Substitutions in a minibinder against shikimate kinase

The target is shikimate kinase from Bacteroidota.

Target sequence: MHLILVGFMGSGKSTLGKRISEQMGRPLIDMDSRLEEKFGCSITAYVAEFGIDSFRSEEAELLIAIMKEPESVIATGGGTPCADGAIAFMREHGVVVHLSVSVPELTKRLKGNLSSRPLLADVHPDDLERVIGRNLLVRAACYGGAHAKWDNHSYDDDQLASKLSSIGWRLREAL

Starting binder sequence: MPDSKEFKEEFIKYFIEALKGKPLSKKNLKKAKKLVDELWKFTSDKIEKSKGGKVYNPGKRVEDSKPGKKLLKFLDSLKQ

Predicted starting complex, target first:
């Protein structure tokens, strides 16, 4: 069974995924990185040239393909679970974990990177929390089918071990 | 499956956070809860239908659903 991380931008999917990969000795698959490697350009550039529908098709093909790879920790894109049937598909191939981070905390994390995020670059800092909250409200429905929800406001090796133990019965099916 | 109560409570928290301190009357809170109930039903029905012989459909988005759009429209109406 794969371990599949879902959550909003800034929820820590790649960072926590890397730590879990190291602790469990499983490969890390970062879907956005795989897609950008395949495209030879950023996802933003790909969408600008070929359109969002083409990107969604590529994203879906990758999600299907990686389920056939050795058991991995999978960091999905923030919108990967939003495709119709995607969460149900993920649940059939792995343990799906939603990384939950509050809107104020997401705002703090994303505020330091506004210039690197074109969609947020023009957002005044005073409006950033409102913009994030609105977008998360829509996206939270995408994550609602996960097997577990983990608070990801802080990192602690003992907390991680406890969280992994709480889903270990599903993961042990593969061990 | 997440508990439907936990899902709905989390959504209401996000809705309140998105208002960022603007007042929320009892009437408007009740309406927000109703819209969240509709979104949960839509989401849970999609999960069940996908298991029941429906396959992953990347062309259709949960976030663009009618219940999701209604919730956003209501949120926007309260923020002016």
């Amino acid at each position: 069974m794969h371990l599949i991380l879902v959550g909003f931008m800034g929820s820590g999917k790649s960072t926590l995924g890397k730590r879990i990969s190291e602790q469990m000795g499983r490969p890390l698959i970062d879907m956005d990185s795989r897609l950008e490697e395949k495209f030879g350009c950023s996802i933003t550039a790909y969408v600008a040239e070929f359109g969002i529908d083409s990107f969604r098709s590529e994203e879906a093909e990758l999600l299907i393909a990686i389920m056939k790879e050795p058991e991995s920790v999978i960091a999905t894109g923030g919108g990967t679970p939003c495709a119709d049937g995607a969460i149900a598909f993920m649940r059939e191939h792995g343990v799906v974990v939603h990384l939950s981070v509050s809107v104020p905390e997401l705002t703090k994390r994303l505020k330091g990177n506004l210039s690197s995020r074109p969609l947020l670059a023009d957002v005044h800092p005073d409006d950033l929390e409102r913009v994030i909250g609105r977008n998360l409200l829509v996206r939270a429905a995408c994550y609602g089918g996960a097997h577990a929800k983990w608070d990801n406001h802080s990192y602690d090796d003992d907390q991680l071990a406890s969280k992994l133990s709480s889903i270990g019965w599903r993961l042990r099916e593969a061990l | 499956m997440p508990d439907s109560k936990e899902f709905k409570e989390e959504f209401i928290k996000y809705f309140i956070e998105a208002l960022k301190g603007k007042p929320l009357s009892k009437k408007n809170l009740k309406k927000a809860k109703k819209l969240v109930d509709e979104l949960w039903k839509f989401t849970s029905d999609k999960i069940e239908k996908s298991k029941g012989g429906k396959v992953y459909n990347p062309g259709k988005r949960v976030e663009d659903s009618k219940p999701g759009k209604k919730l956003l429209k209501f949120l926007d109406s309260l923020k002016q």

All structures and binding effects described here are computed predictions, and none has been measured.

Step 1. The binder substitutions P2->S + E10->Q leave predicted affinity about the same. In the binder's N-terminal loop, P2 rests against target G144 and G145, whereas serine makes a backbone-to-backbone hydrogen bond with target A146. In helix 1, E10 has a salt bridge to target K149 and a hydrogen bond to target S100, and glutamine keeps neither. The gain may offset the losses, or all may be minor. The starting design remains the current lead.

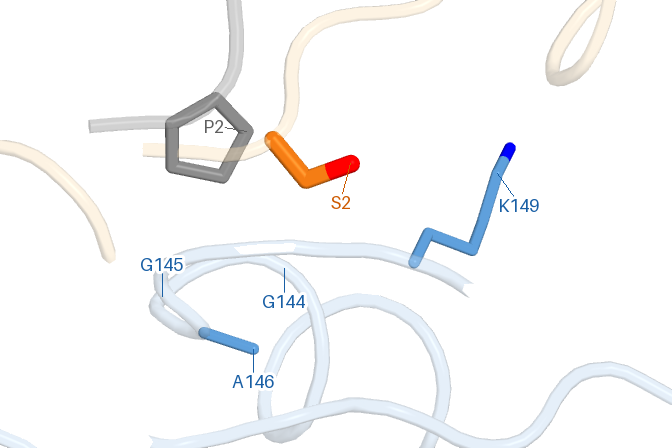
P2->S beside target G144, G145, A146 and K149, with the old side chain gray, the new one orange and target residues blue. Dashes in these pictures mark polar contacts in a single prediction; the description keeps to bonds found in a majority of the models.

Step 2. L75->I, in binder helix 3, ranks about level with the current lead. Leucine lies against target R134, while its isomer isoleucine meets target L137. One nonpolar contact appears to serve as well as the other, and L75 stays.

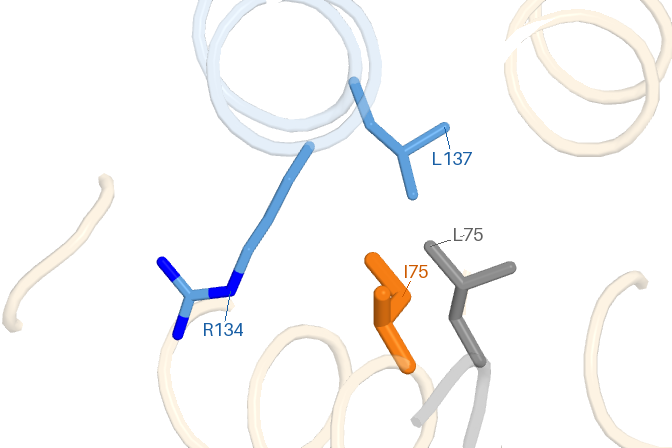
L75->I, shown with target R134 and L137.

Step 3. S50->A, in binder helix 2, is computed to be neutral. Serine only grazes target G85 and A88, and alanine just brushes the latter. At the rim of the interface the hydroxyl seems to contribute little, so removing it costs little. The substitution is not kept.

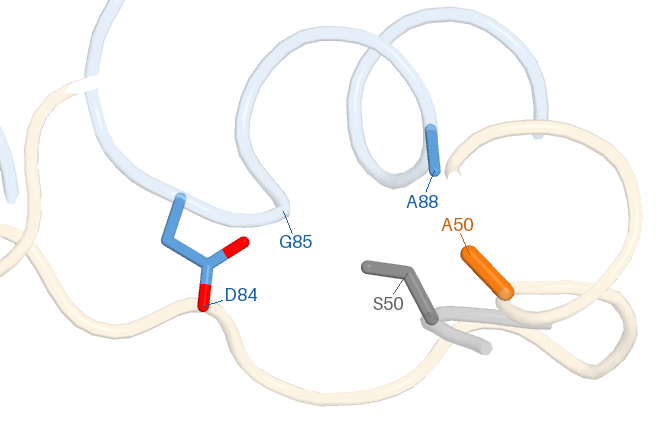
S50->A near target D84, G85 and A88.

Step 4. With Y56->F + D76->Q, predicted affinity hardly moves. In the binder's long loop, either ring at position 56 sits against target L63, I64, A86 and F89, a hydrophobic patch with no evident need for a hydroxyl. In helix 3, glutamine gives up the salt bridge from D76 to target R134. New contacts elsewhere, from binder W40 to target G144 and from binder I47 to target A88 and R91, may compensate. The current lead is unchanged.

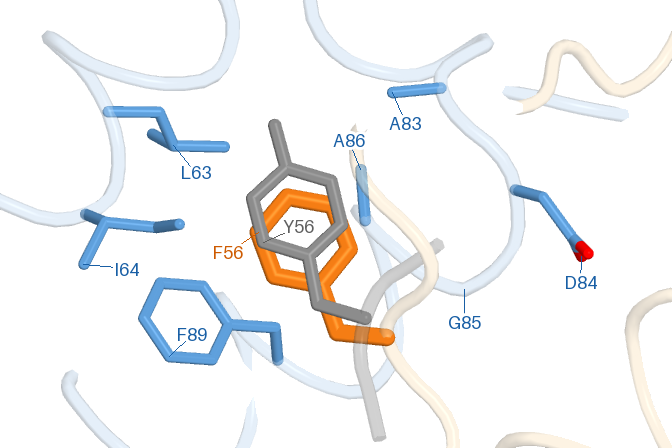
Y56->F among target L63, I64, A83, G85, A86 and F89.

Step 5. The variant E17->I + S44->M is expected to be a far stronger binder and becomes the current lead. In helix 1, isoleucine keeps the contact with target V103 and adds one with target E129. A nonpolar side chain plausibly suits the valine better and avoids placing an acid near another acid. In helix 2, S44 has no lasting contact, but the longer methionine reaches target G144. Binder W40 also settles against that glycine, and binder Y14 meets target V103. Because the substitutions arrive together, neither can take the credit alone.

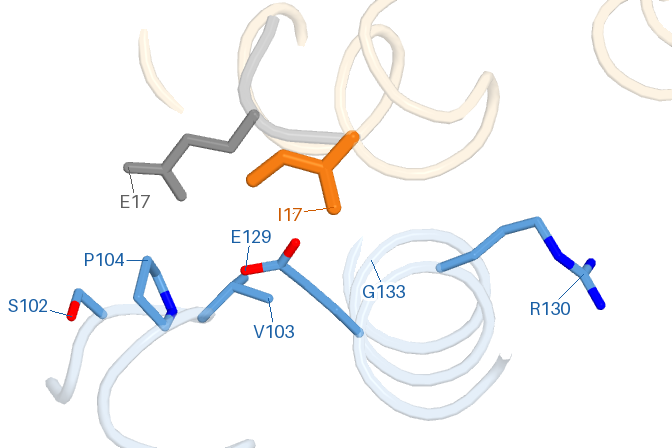
E17->I with target V103, P104, E129, R130 and G133.

Step 6. Predicted affinity falls with E63->L, in the binder's long loop. Glutamate touches target V138, and leucine touches both V138 and R139 of the target. A likely cost is the loss of negative charge beside that arginine, with which E63 forms a salt bridge in the starting design, though not in the current lead. Binder F11 also loses target A141, and binder M44 loses target G144. E63 is retained.

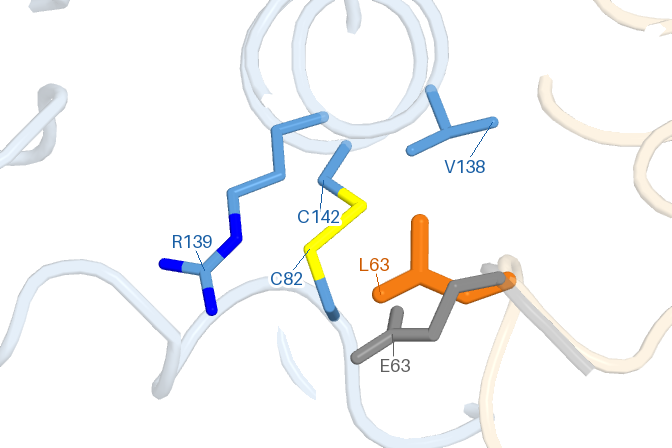
E63->L next to target C82, V138, R139 and C142.

Step 7. E6->D + F15->I, both in binder helix 1, is computed to be unfavorable. E6 only skims target K149, and the shorter aspartate has no steady partner. Isoleucine at position 15 still reaches target L137, but in binder helix 3, L71 loses target L137 and L72 loses target R134. The large ring may help seat that helix, although the pair does not isolate this effect. Both substitutions are dropped.

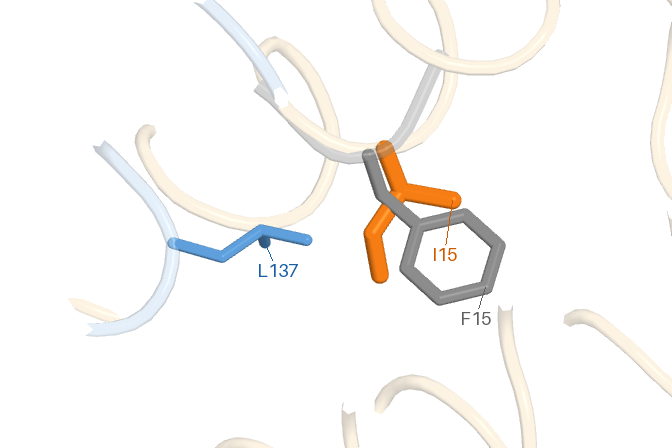
F15->I beside target L137.

Step 8. P2->Y + I47->V ranks about the same as the current lead. Where proline touches only target G144, tyrosine also lies along target H98, Y143 and K149 and hydrogen bonds to the histidine. In helix 2, the smaller valine trades target I87 for target R91. The two changes could cancel, but a larger contact surface evidently does not guarantee a higher rank. Neither is carried forward.

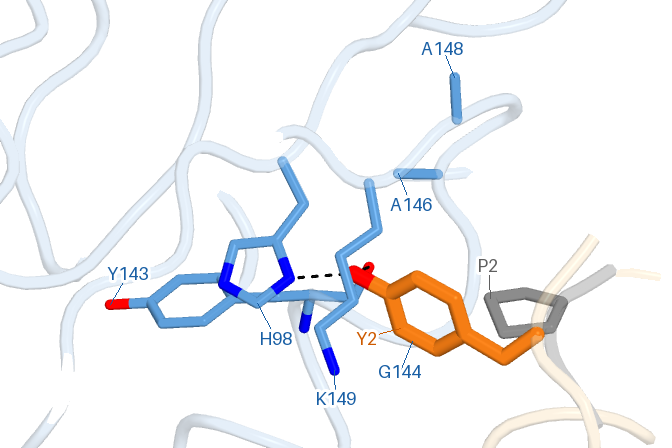
P2->Y with target H98, Y143, G144 and K149.

Step 9. E10->Q, now alone, has no appreciable effect on predicted affinity. The salt bridge to target K149 disappears, and glutamine finds no replacement, while binder K46 gains contact with target D84. Surface salt bridges often contribute little because water solvates the separated charges well, which may be the case here. The current lead keeps E10.

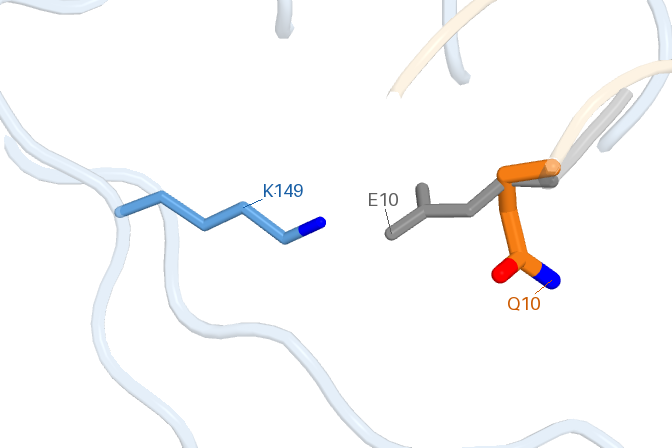
E10->Q and target K149.

Step 10. A18->T + L39->I is predicted to destabilize the complex. The local contacts do not explain this: threonine in helix 1 stays against target R134 and adds a hydrogen bond to its backbone, and isoleucine in helix 2 still meets target A141. Elsewhere, despite some gains, binder F11 loses target A140 and A141, and binder M44 loses target G144. Both new side chains branch close to the backbone, so either might shift how the helices sit. The pair is set aside.

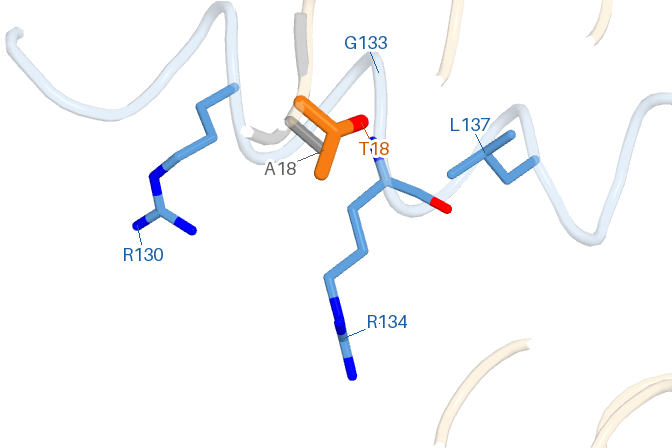
A18->T among target R130, G133, R134 and L137.

Step 11. Predicted affinity rises with G68->A, in binder helix 3. Glycine scarcely reaches target V138, whereas the added methyl group rests against it. Alanine also favors a helix more than glycine does, so it may both fill a small gap and steady the backbone. Nearby, binder E63 regains its salt bridge to target R139 and its contact with target C82. This variant becomes the current lead.

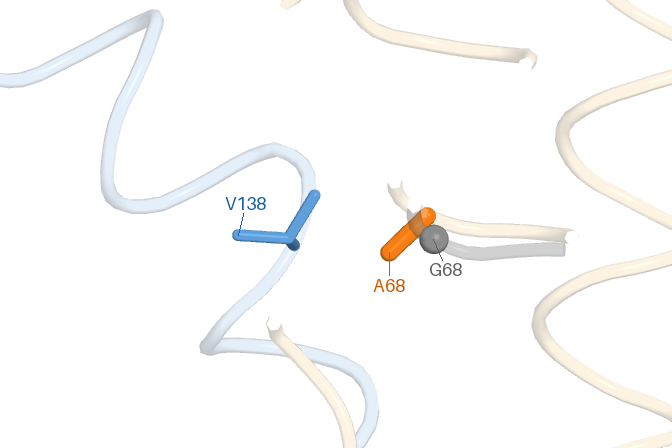
G68->A beside target V138.

Step 12. F7->Y + K46->R ranks higher, and both substitutions join the current lead. In helix 1, phenylalanine lies on target A141, while tyrosine instead contacts target H98, G144 and K149 and hydrogen bonds to the histidine. A ring with a polar tip suits this partly polar surface. In helix 2, arginine preserves the salt bridge that lysine makes with target D84. The contacts change more at position 7, but a contribution from R46 cannot be excluded.

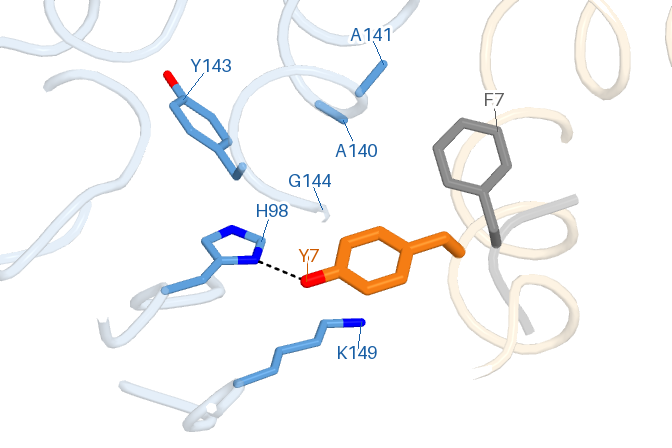
F7->Y with target H98, A141, Y143, G144 and K149.

Step 13. The variant A18->L + D64->T is expected to be a weaker binder. Loop position 64 has no steady target contact with either side chain. Alanine at position 18 touches target R134, and leucine spreads onto target R130, G133 and L137 as well, but binder Y14 loses target G133 and binder K20 loses target R130. Together with step 10, this suggests that extra bulk at position 18 disturbs other contacts, although neither step tests it alone. The current lead stands.

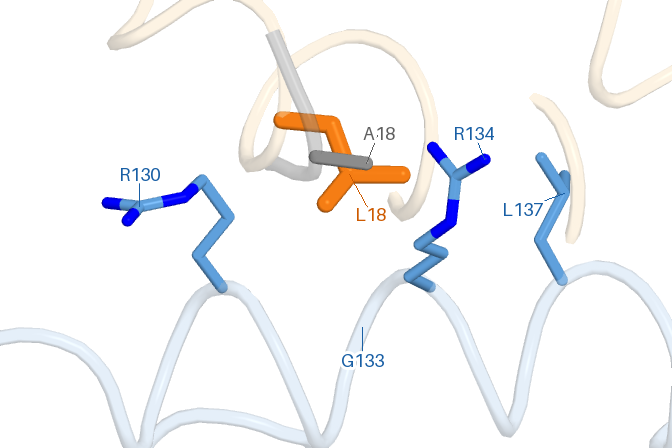
A18->L among target R130, G133, R134 and L137.

Step 14. F11->M, in binder helix 1, is predicted to stabilize the complex. Phenylalanine covers target A140 and A141, while methionine touches only the first. Binder W40 now meets target A141 in place of binder L39, and in the long loop P58 gains target S57 and V62 gains target C82. A slimmer, flexible side chain may let its neighbors fit more closely. Binder M44 loses target G144, so that contact seems dispensable here. M11 enters the current lead.

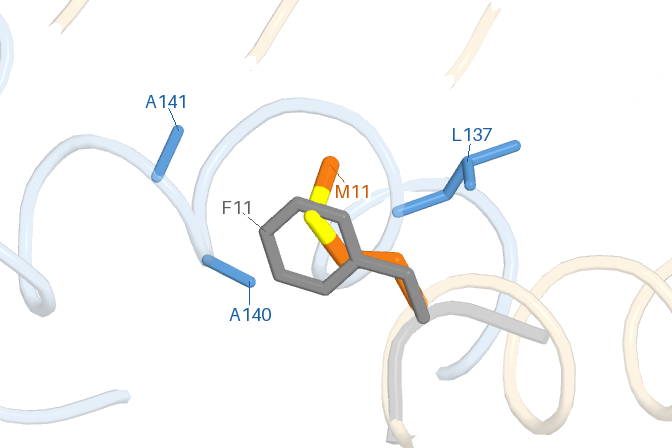
F11->M near target L137, A140 and A141.

Step 15. L71->M, in binder helix 3, makes essentially no difference to predicted affinity. Both side chains lean on target L137, which appears to accept either hydrophobic partner. Elsewhere, binder K20 loses its hydrogen bond to the backbone of target D126 and approaches the like charge of target R130, without a clear net cost. L71 stays.

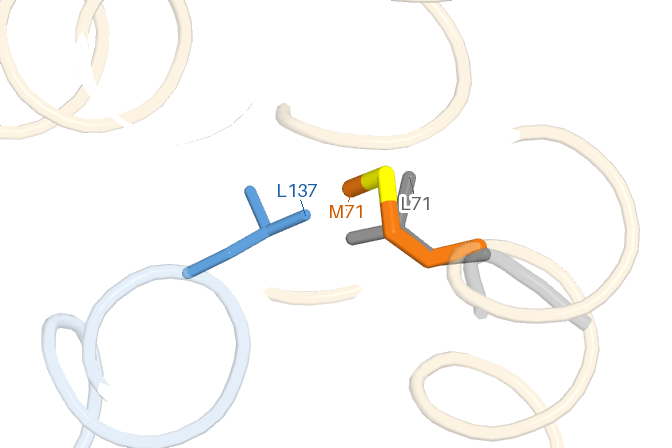
L71->M beside target L137.

Step 16. P2->T + I17->F is computed to be neutral. Proline here contacts target A146, A148 and K149, whereas threonine keeps target A148 and hydrogen bonds to the backbone of target G144. Phenylalanine retains the contacts of isoleucine with target V103 and E129 and extends to target P104. Position 17 seems to have room for a larger nonpolar group, with no evident benefit. Neither substitution is kept.

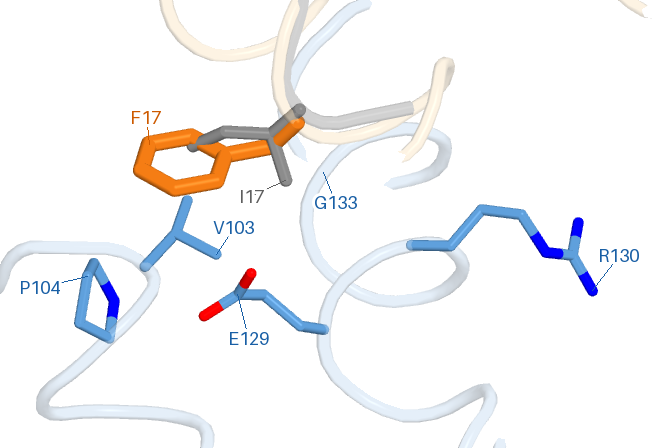
I17->F with target V103, P104, E129, R130 and G133.

Step 17. Predicted affinity falls sharply with M11->Q + R61->H. The variant cannot be placed reliably on the target, so only the old contacts offer clues. M11 rests on target A140, a nonpolar spot that may suit an amide poorly. In the long loop, R61 lies against target R56 and C82 and hydrogen bonds to the backbone of target G79, despite the nearby positive charges of target R56 and R139. The shorter histidine probably cannot match that reach. Either substitution or both could be responsible, and both are discarded.

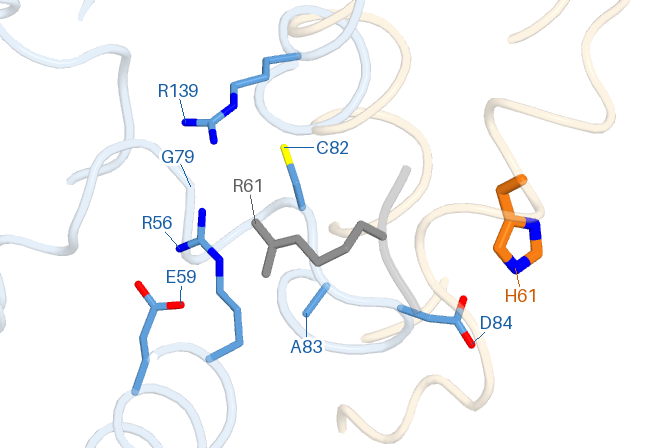
R61->H, with the variant laid onto the earlier design's pose, near target R56, G79, C82, D84 and R139.

Step 18. G52->K + Y56->F, both in the binder's long loop, ranks about even with the current lead. The backbone of G52 hydrogen bonds to target E92, which lysine only brushes. Phenylalanine keeps the contacts of tyrosine with target A60, L63, I64, A86 and F89 and adds target G85. As in step 4, the ring appears to matter more than its hydroxyl. The current lead is retained.

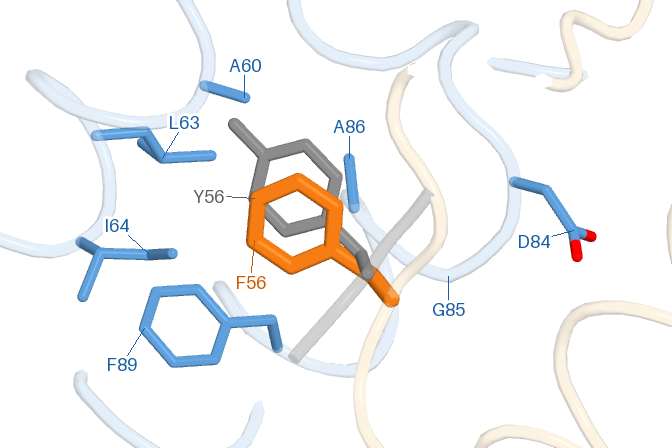
Y56->F among target A60, L63, I64, G85, A86 and F89.

The best design overall is the one from step 14, carrying F7->Y + F11->M + E17->I + S44->M + K46->R + G68->A. It ranks far higher than the start, and its interface is predicted with confidence.

Final binder sequence: MPDSKEYKEEMIKYFIIALKGKPLSKKNLKKAKKLVDELWKFTMDRIEKSKGGKVYNPGKRVEDSKPAKKLLKFLDSLKQ

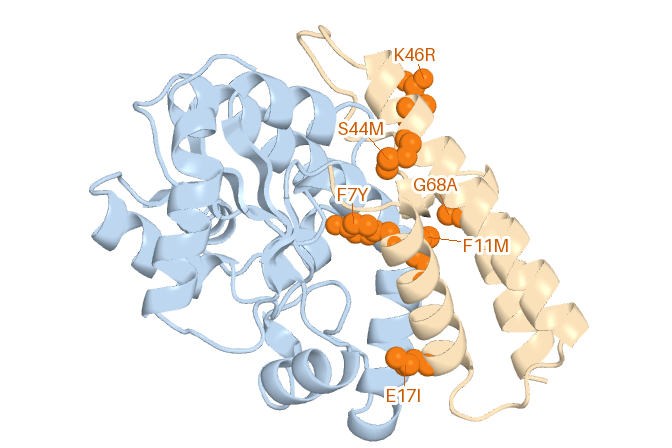
The whole final complex, with the target pale blue, the binder pale orange and the side chains that differ from the start as orange spheres.

Against this target, the predictions favor a closely fitted nonpolar face over the helical stretch from target G133 to A141. Binder M11, Y14, F15, A18, L39, W40, A68, L71 and L72 supply it, and size matters. Single substitutions support methionine over phenylalanine at position 11 and alanine over glycine at 68, while position 71 accepts leucine or methionine. Paired substitutions suggest, less firmly, a nonpolar side chain at binder position 17 beside target V103, along with methionine at 44, and a tyrosine at 7 that hydrogen bonds to target H98, along with arginine at 46 opposite target D84.

The binder's long loop carries the other main part of the modelled interface. There the predictions favor keeping an aromatic ring at position 56 against target L63, I64 and F89, arginine at 61 reaching target G79, and an acid at 63 near target R139. Backbone hydrogen bonds from binder N57, K60 and V62 tie this loop to target D84 and C82.

The changes to avoid in the binder are leucine at 63 and, on evidence from pairs, extra bulk at 18, loss of the ring at 15, and glutamine at 11 combined with histidine at 61. Binder positions 2, 10, 50 and 75 tolerate the substitutions tried, with little change in predicted affinity.